# Designing a nanobody against a bacterial nucleotidyl transferase domain

The target is a bacterial polymerase nucleotidyl transferase domain-containing protein.

Target sequence: MDKYKIISILRDNISFIKNKYGISKIGIFGSYSKNTQTDNSDIDLIIKFEKPIGLKYFELIDFLEEKLGKNVDVITEKGLEQIRIKSVSDSIRNEITYV

Starting nanobody, numbered sequentially along the chain: QVQLVESGGRLVQTGGSLRLSCAASGDTSSIRLMGWFRQAPGKEREFVAAIRSSGRNTYYADSVAGRFTISRDNAKNTVALQMNSLKPEDTAIYYCAALSRLSASSKYIYWGQGTQVTVSS

A model of the two together, with the target as the first chain:
């Protein structure tokens, strides 16, 4: 599992994810985006929602982990803004690859 | 079957803090995610926070990010929500929820009965 396979899986499912869960964009960051991952690395995802997702949030996480075969970490654009250490949030912004 | 029991809801003033707790019992080995949802009067139930059964991964709604912290005590199958910097808009019934997955096609979401949080100005 590498960056390009993750992007391919997400791209194959992007219309379904956008329509069912109401997201406007989804990207990867962290070790998979930088190609520094290990077999134990979680996949870091950033998601922007058009509307509060409500009850479907559990379904979204379960769907993504099922399709990717790995645990995922999900942050939102606002979650990124709440990171207190600015160098950490800036690093994440610079490494995001959107699908 | 999974049973969820919430506790800790009460009246607090704006800017205050509150800790909610949820204990899971029954068939807890199949739980993949636990978390909190809330419902204000006249609104749909909305997601607040979730934590994976491993306790490693957490997820937060935009409206609470940076103010709320979800945690899990794996030994007790208990999930807690620490709520800081409370605002009147946080007033709601808070429901504990658990996603249980028995197989790829057999998934259930279990709900607690809710605990009332009221934030006064």

All structures and binding changes here are computed predictions, not laboratory measurements.

## The binder's loops and the target's aromatic patch

Q: For predicted binding, is the T28V variant an improvement or a regression over the starting design?

A: Neither; it performs on par, so the starting design stays. Binder position 28, in CDR1, makes no lasting contact as threonine or valine, so losing the hydroxyl probably matters little.

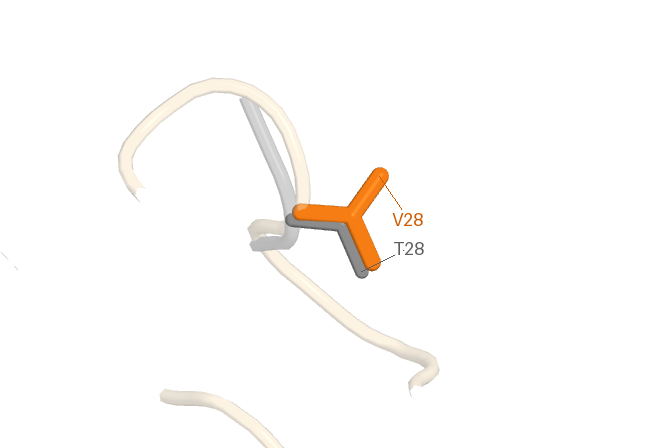
T28V, with the old binder overlaid on the new pose and no target residue near enough to draw; close-ups show old side chains in gray, new ones in orange and target residues in blue. In every panel, a dashed line is a polar contact in that particular model; the text follows the consensus of the predictions, so the two can differ.

Q: Is the variant with A50M, Y59F and A98Y worth pursuing for binding?

A: Not for binding; the prediction is essentially unchanged. In the binder's CDR2, Met50 reaches target Tyr57 as well as Phe58, which alanine already touched. Binder Phe59 keeps tyrosine's contacts with target Tyr57, Ile61, Asp73 and Val74, but lacks the hydroxyl to hydrogen-bond with the Val72 backbone. Binder Tyr98, in CDR3, has no stable contact. Gains and losses may cancel.

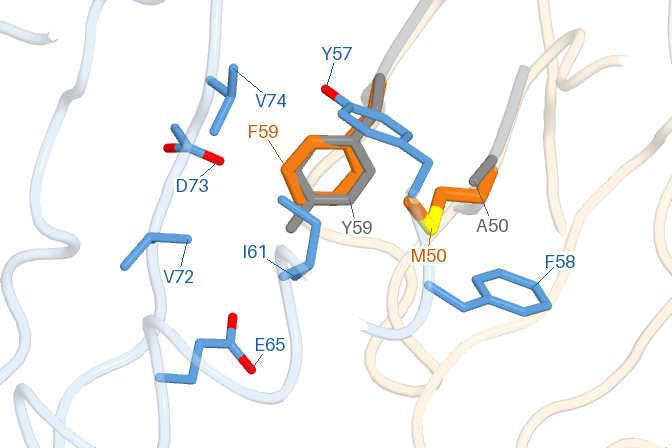
Y59F and A50M with target Tyr57, Phe58, Ile61, Glu65 and Val72 to Val74.

Q: Would combining Y59L, A98I and L99M give me a better predicted binder than I have now?

A: No, an equivalent one, so it is not kept. The nanobody docks differently, with its Leu59 against target Gly54, Tyr57 and Phe58. Binder Met99 only grazes target Leu55, whereas leucine lay against Phe58 and Asp62, and binder Ile98 makes no lasting contact. With the pose altered, the tie says little about any single change.

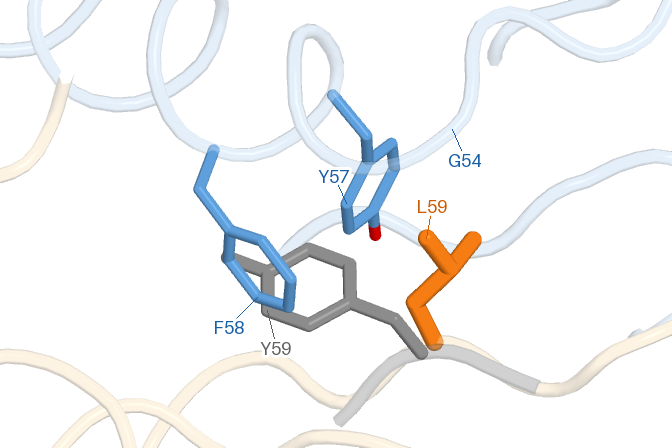
Y59L with target Gly54, Tyr57 and Phe58, the old binder overlaid on the new pose.

Q: How does L33M affect the binder's predicted affinity?

A: It has no discernible effect, and leucine stays. At this CDR1 position, both side chains rest against target Phe58 and Ile61. Either seems able to supply the nonpolar surface these helix residues favor.

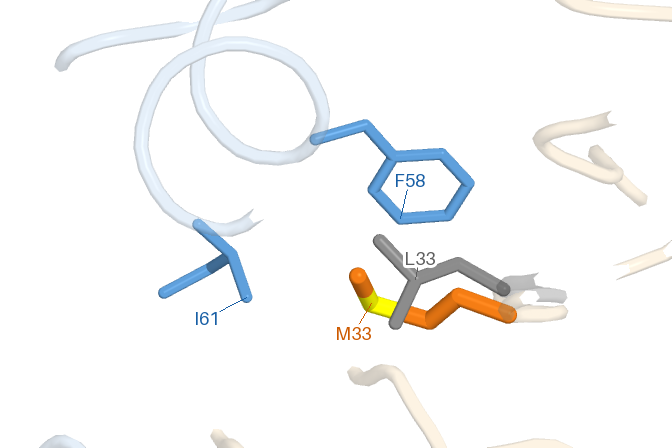
L33M with target Phe58 and Ile61.

Q: Could you say whether A104S is a favorable change for binding?

A: It is predicted to be neutral and is not kept. Binder Ala104, in CDR3, only brushes target Glu66, and serine does the same, its hydroxyl gaining no hydrogen bond.

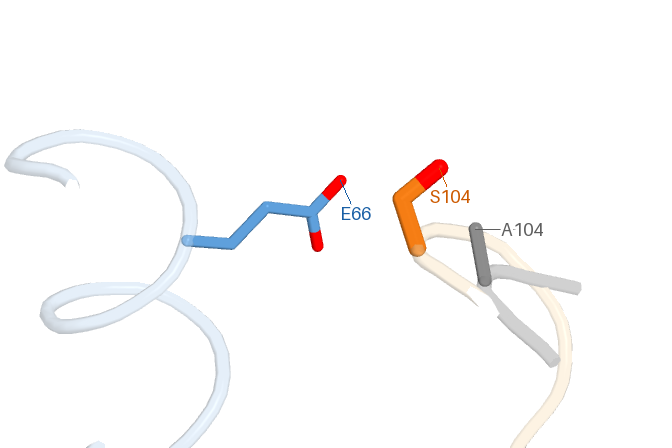
A104S with target Glu66.

## CDR3 and the surface facing the target's helix

Q: Is the variant with M34V, L99Y and L102V predicted to bind worse than the best design so far?

A: No, it is better, and it becomes the best design so far. Binder Tyr99 keeps leucine's contacts with target Phe58 and Asp62 and adds a hydrogen bond to Asp62. Tyrosine suits a spot where a ring and a carboxylate sit together. Binder position 34 still only skims target Phe58, and position 102 stays out of contact. The new bond is a plausible cause, but this variant cannot separate the changes.

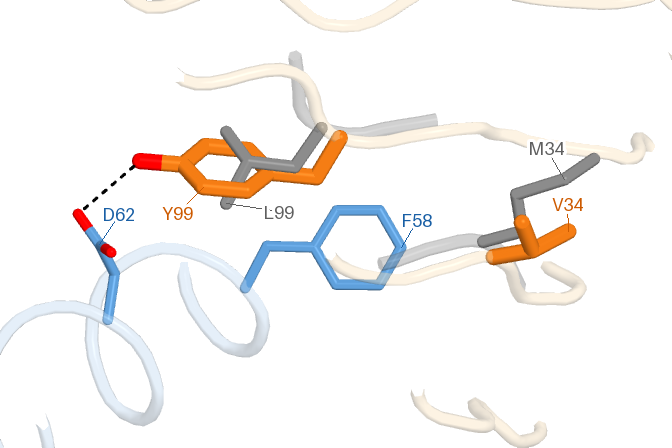
L99Y and M34V with target Phe58 and Asp62.

Q: For predicted binding, is the variant with G35K, Y59I and A97N an improvement or a regression?

A: A large regression, and it is dropped. No reliable docking emerges, so only the old contacts can guide us. Binder Gly35 and Ala97 are small residues beside target Phe58, and binder Tyr59 supplied both a ring and a backbone hydrogen bond. Crowding Phe58 with polar groups, removing the tyrosine, or both could be responsible.

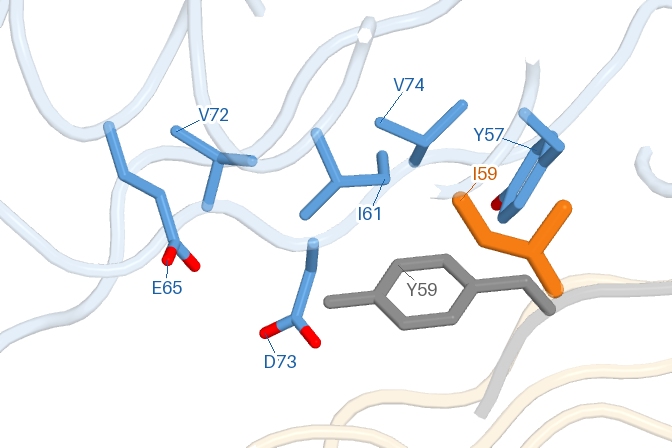
Y59I laid onto the earlier design's pose, with target Tyr57, Ile61, Glu65 and Val72 to Val74.

Q: Is the R101T variant worth pursuing for binding?

A: Not for binding; the prediction barely moves, and arginine stays. Binder Arg101, in CDR3, forms salt bridges with target Asp62 and Glu66, while threonine makes no stable contact. The bridges may be worth little because they are exposed to water, or because other basic binder residues serve the same acidic patch.

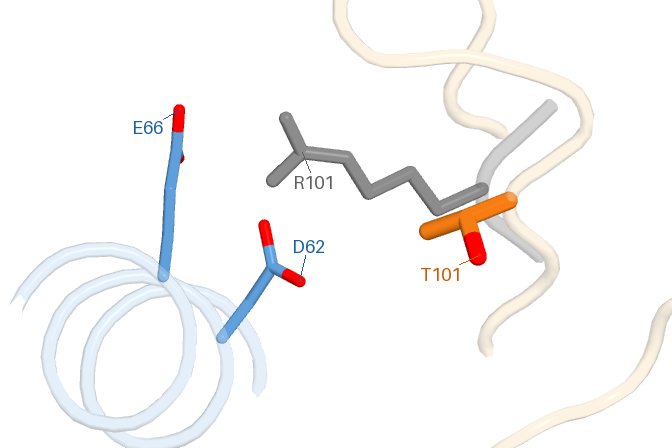
R101T with target Asp62 and Glu66.

Q: Would ordering G35R give me a better predicted binder than I have now?

A: No, a far worse one, so glycine stays. Binder Gly35, at the end of CDR1, lies just within reach of target Phe58; with arginine, no dependable complex is predicted. This change alone is enough, suggesting that the site has little room for a side chain or little tolerance for a polar one.

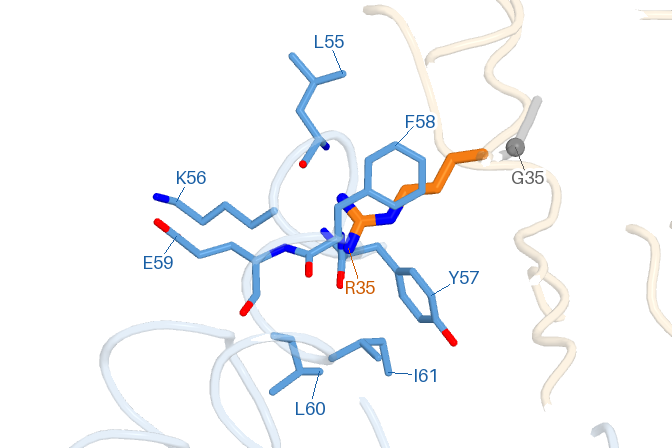
G35R laid onto the earlier design's pose, with target Leu55 through Ile61.

Q: How does Y99I affect predicted affinity?

A: Affinity decreases, and tyrosine stays. Binder Ile99 still contacts target Phe58 and Asp62 but cannot hydrogen-bond to the latter. Nearby, binder Ala50 gains contact with target Phe58 while binder Ile109 loses it. Nonpolar bulk alone appears insufficient at position 99.

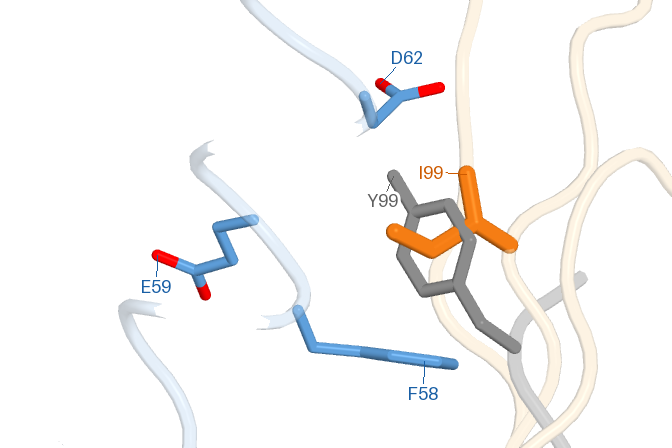
Y99I with target Phe58, Glu59 and Asp62.

Q: Could you say whether Y59F, A97W and A98V together are favorable for binding?

A: No, they are predicted to be unfavorable and are set aside. The pose shifts: binder Trp97 meets target Tyr57 and Phe58, while binder Phe59 slides toward target Phe49, Ile75 and Thr76, without the bond to Val72. Binder Val98 has no lasting contact, Leu33 leaves target Phe58 and Ile61, and binder Arg52 loses its salt bridge to target Glu65. Y59F was tolerated in an earlier combination, so the bulky tryptophan is a suspect, though an unproven one.

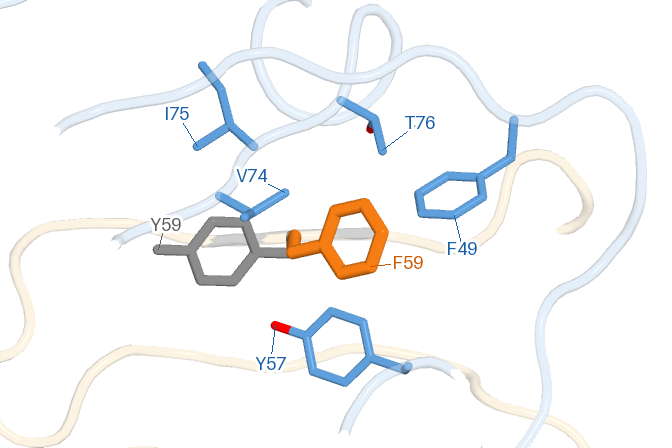
Y59F with target Phe49, Tyr57 and Val74 to Thr76, the old binder overlaid on the new pose.

## In and around CDR1 and CDR2

Q: Is the R32K variant predicted to bind worse than the best design so far?

A: No, it is better, and it is carried forward. Binder Lys32, in CDR1, forms the same salt bridges with target Asp62 and Glu65 that arginine made in the preceding design. Positive charge suits these acids, but the contacts do not explain the preference for lysine.

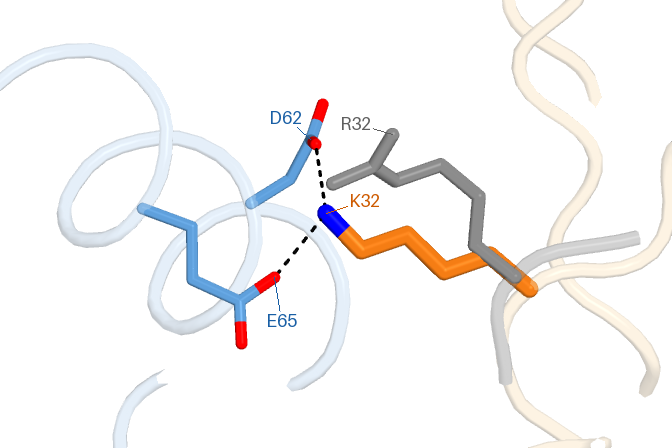
R32K with target Asp62 and Glu65.

Q: For predicted binding, is T58I an improvement or a regression?

A: A regression, so threonine stays. Binder Thr58, in CDR2, only grazes target Val74, and isoleucine brushes both Val74 and Asp73. Such faint contacts offer no clear reason for the loss.

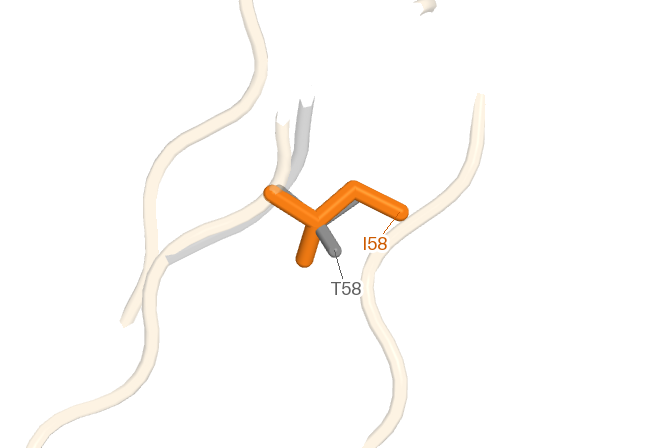
T58I, with no target residue near enough to draw.

Q: Is the variant with L33K, G35N and A104V worth pursuing for binding?

A: No, it is predicted to bind far worse and finds no convincing pose. Lysine puts a charge where binder Leu33 covered target Phe58 and Ile61, and asparagine adds a polar side chain at binder Gly35. Either could disturb this nonpolar patch. Binder Ala104 had no stable contact, making it a less likely cause.

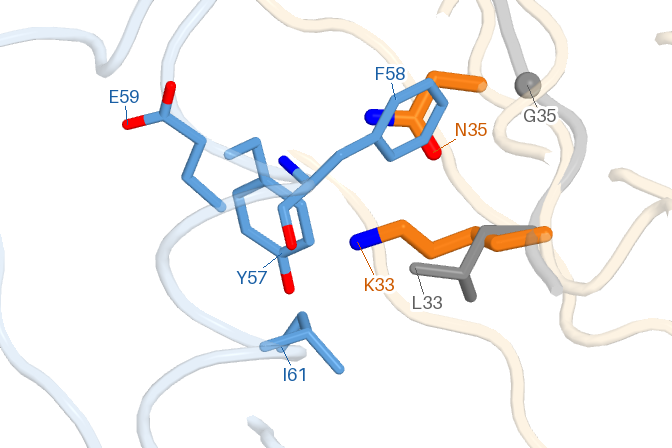
L33K and G35N laid onto the earlier design's pose, with target Tyr57, Phe58, Glu59 and Ile61.

## CDR3 around target Phe58 and Asp62

Q: Would ordering Y99D give me a better predicted binder than I have now?

A: No, a far worse one, and it is discarded. Binder Asp99 still touches target Phe58, but places a negative charge close to target Asp62, where tyrosine made a hydrogen bond. Repulsion probably compounds the loss of the ring and the bond.

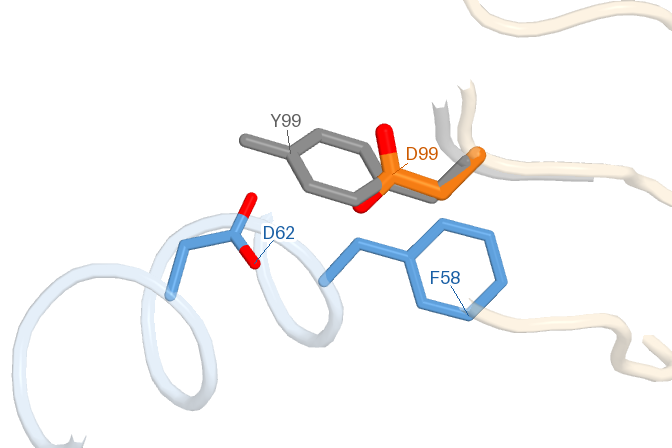
Y99D with target Phe58 and Asp62.

Q: How do L33N, Y99F and R101A together affect predicted affinity?

A: Affinity decreases sharply, and none is kept. The nanobody settles into another pose. Its Asn33 touches target Phe58 but no longer Ile61, its Phe99 meets target Leu55 and Phe58 with no bond to Asp62, and its Ala101 cannot form salt bridges. Since R101T was neutral, positions 33 and 99 seem the likelier causes.

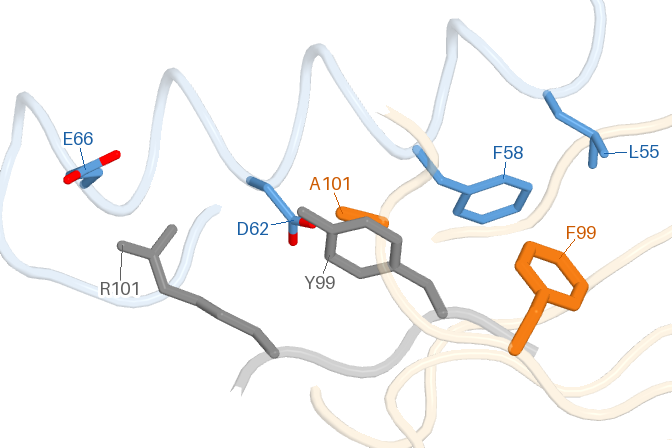
Y99F and R101A with target Leu55, Phe58, Asp62 and Glu66.

Q: Could you say whether A97G, A98G and Y99L together are favorable for binding?

A: No, they are predicted to be strongly unfavorable and are dropped. Binder Gly97 scarcely reaches target Phe58, which alanine sat against, and Gly98 has no stable contact. Binder Leu99 keeps target Phe58 but loses Asp62, and CDR2's contacts rearrange. Adjacent glycines may also loosen the base of CDR3.

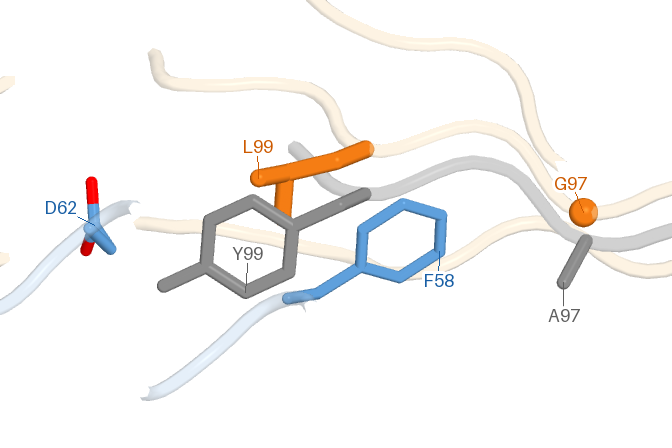
Y99L and A97G with target Phe58 and Asp62.

Q: Is the Y99L variant predicted to bind worse than the best design so far?

A: Yes, it is worse, so tyrosine stays. Restoring the binder's original leucine keeps the contact with target Phe58 but gives up Asp62 and its hydrogen bond. This supports a role for Tyr99 in the earlier gain. The milder loss also suggests that the glycines did additional harm in the previous variant.

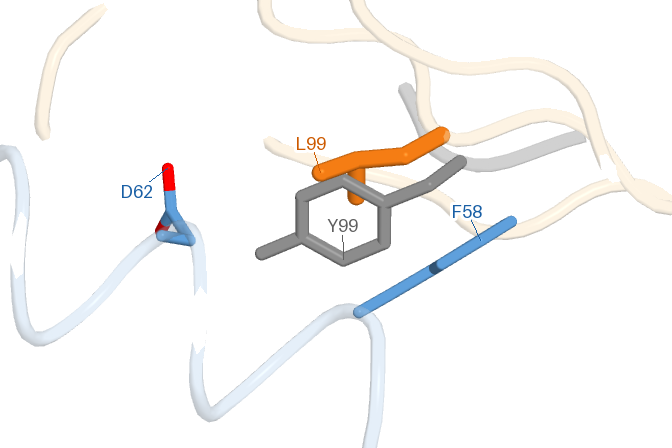
Y99L with target Phe58 and Asp62.

Q: For predicted binding, is I109T an improvement or a regression?

A: An improvement, and it is kept. Binder position 109, in CDR3, lies against target Phe58 with either side chain. Threonine keeps the branched shape while being smaller and more polar, but no new contact accounts for the gain.

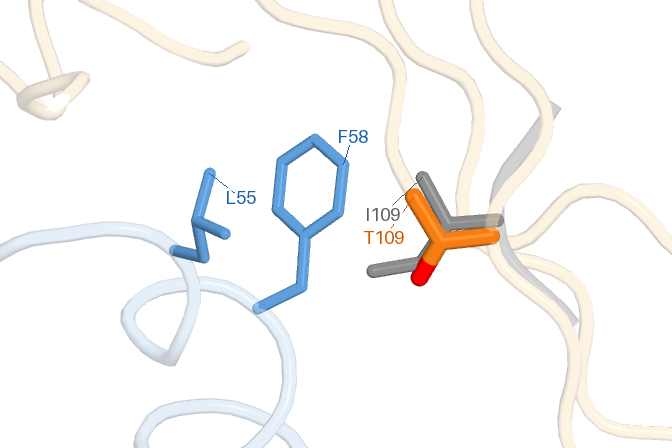
I109T with target Leu55 and Phe58.

## The whole interface

The best design overall carries R32K, M34V, L99Y, L102V and I109T. It is predicted to bind far better than the start, with a confidently modelled interface.

Final sequence: QVQLVESGGRLVQTGGSLRLSCAASGDTSSIKLVGWFRQAPGKEREFVAAIRSSGRNTYYADSVAGRFTISRDNAKNTVALQMNSLKPEDTAIYYCAAYSRVSASSKYTYWGQGTQVTVSS

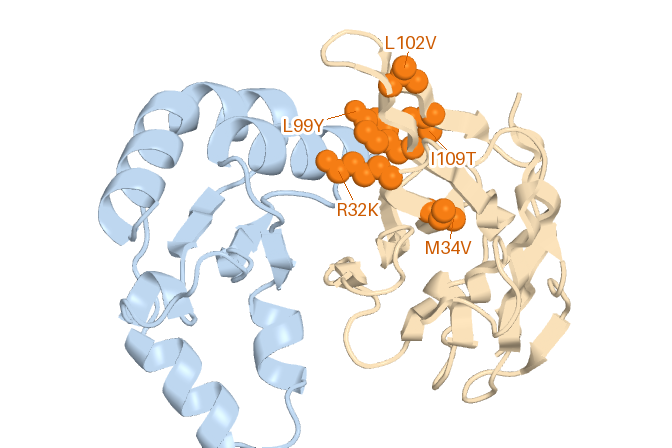
The final complex, with the target in pale blue, the binder in pale orange and side chains that differ from the start as orange spheres.

The predictions favor a close, largely nonpolar fit around target Phe58. Binder position 33 takes leucine or methionine, Gly35 and Ala97 are best left small, and threonine outperforms isoleucine at 109. Framework residues Phe37, Arg45, Phe47 and Trp111 cover the neighboring target Ile53 to Tyr57 stretch, though they were never varied.

At the target's acidic Asp62, Glu65 and Glu66, the predictions favor binder Tyr99, which reaches Phe58 while hydrogen-bonding to Asp62, and lysine at binder position 32. Binder Arg52 and Lys107 add salt bridges, while those of Arg101 appear dispensable. Binder Tyr59 links the target's helix to the strand at Val72, although some combinations tolerate its replacement.

The predictions argue against arginine at binder position 35, isoleucine at 58, and aliphatic or especially acidic residues at 99. Less certainly, since the evidence comes from combined changes, they also disfavor other polar side chains at 35, polar residues at 33, and replacing the alanine at 97.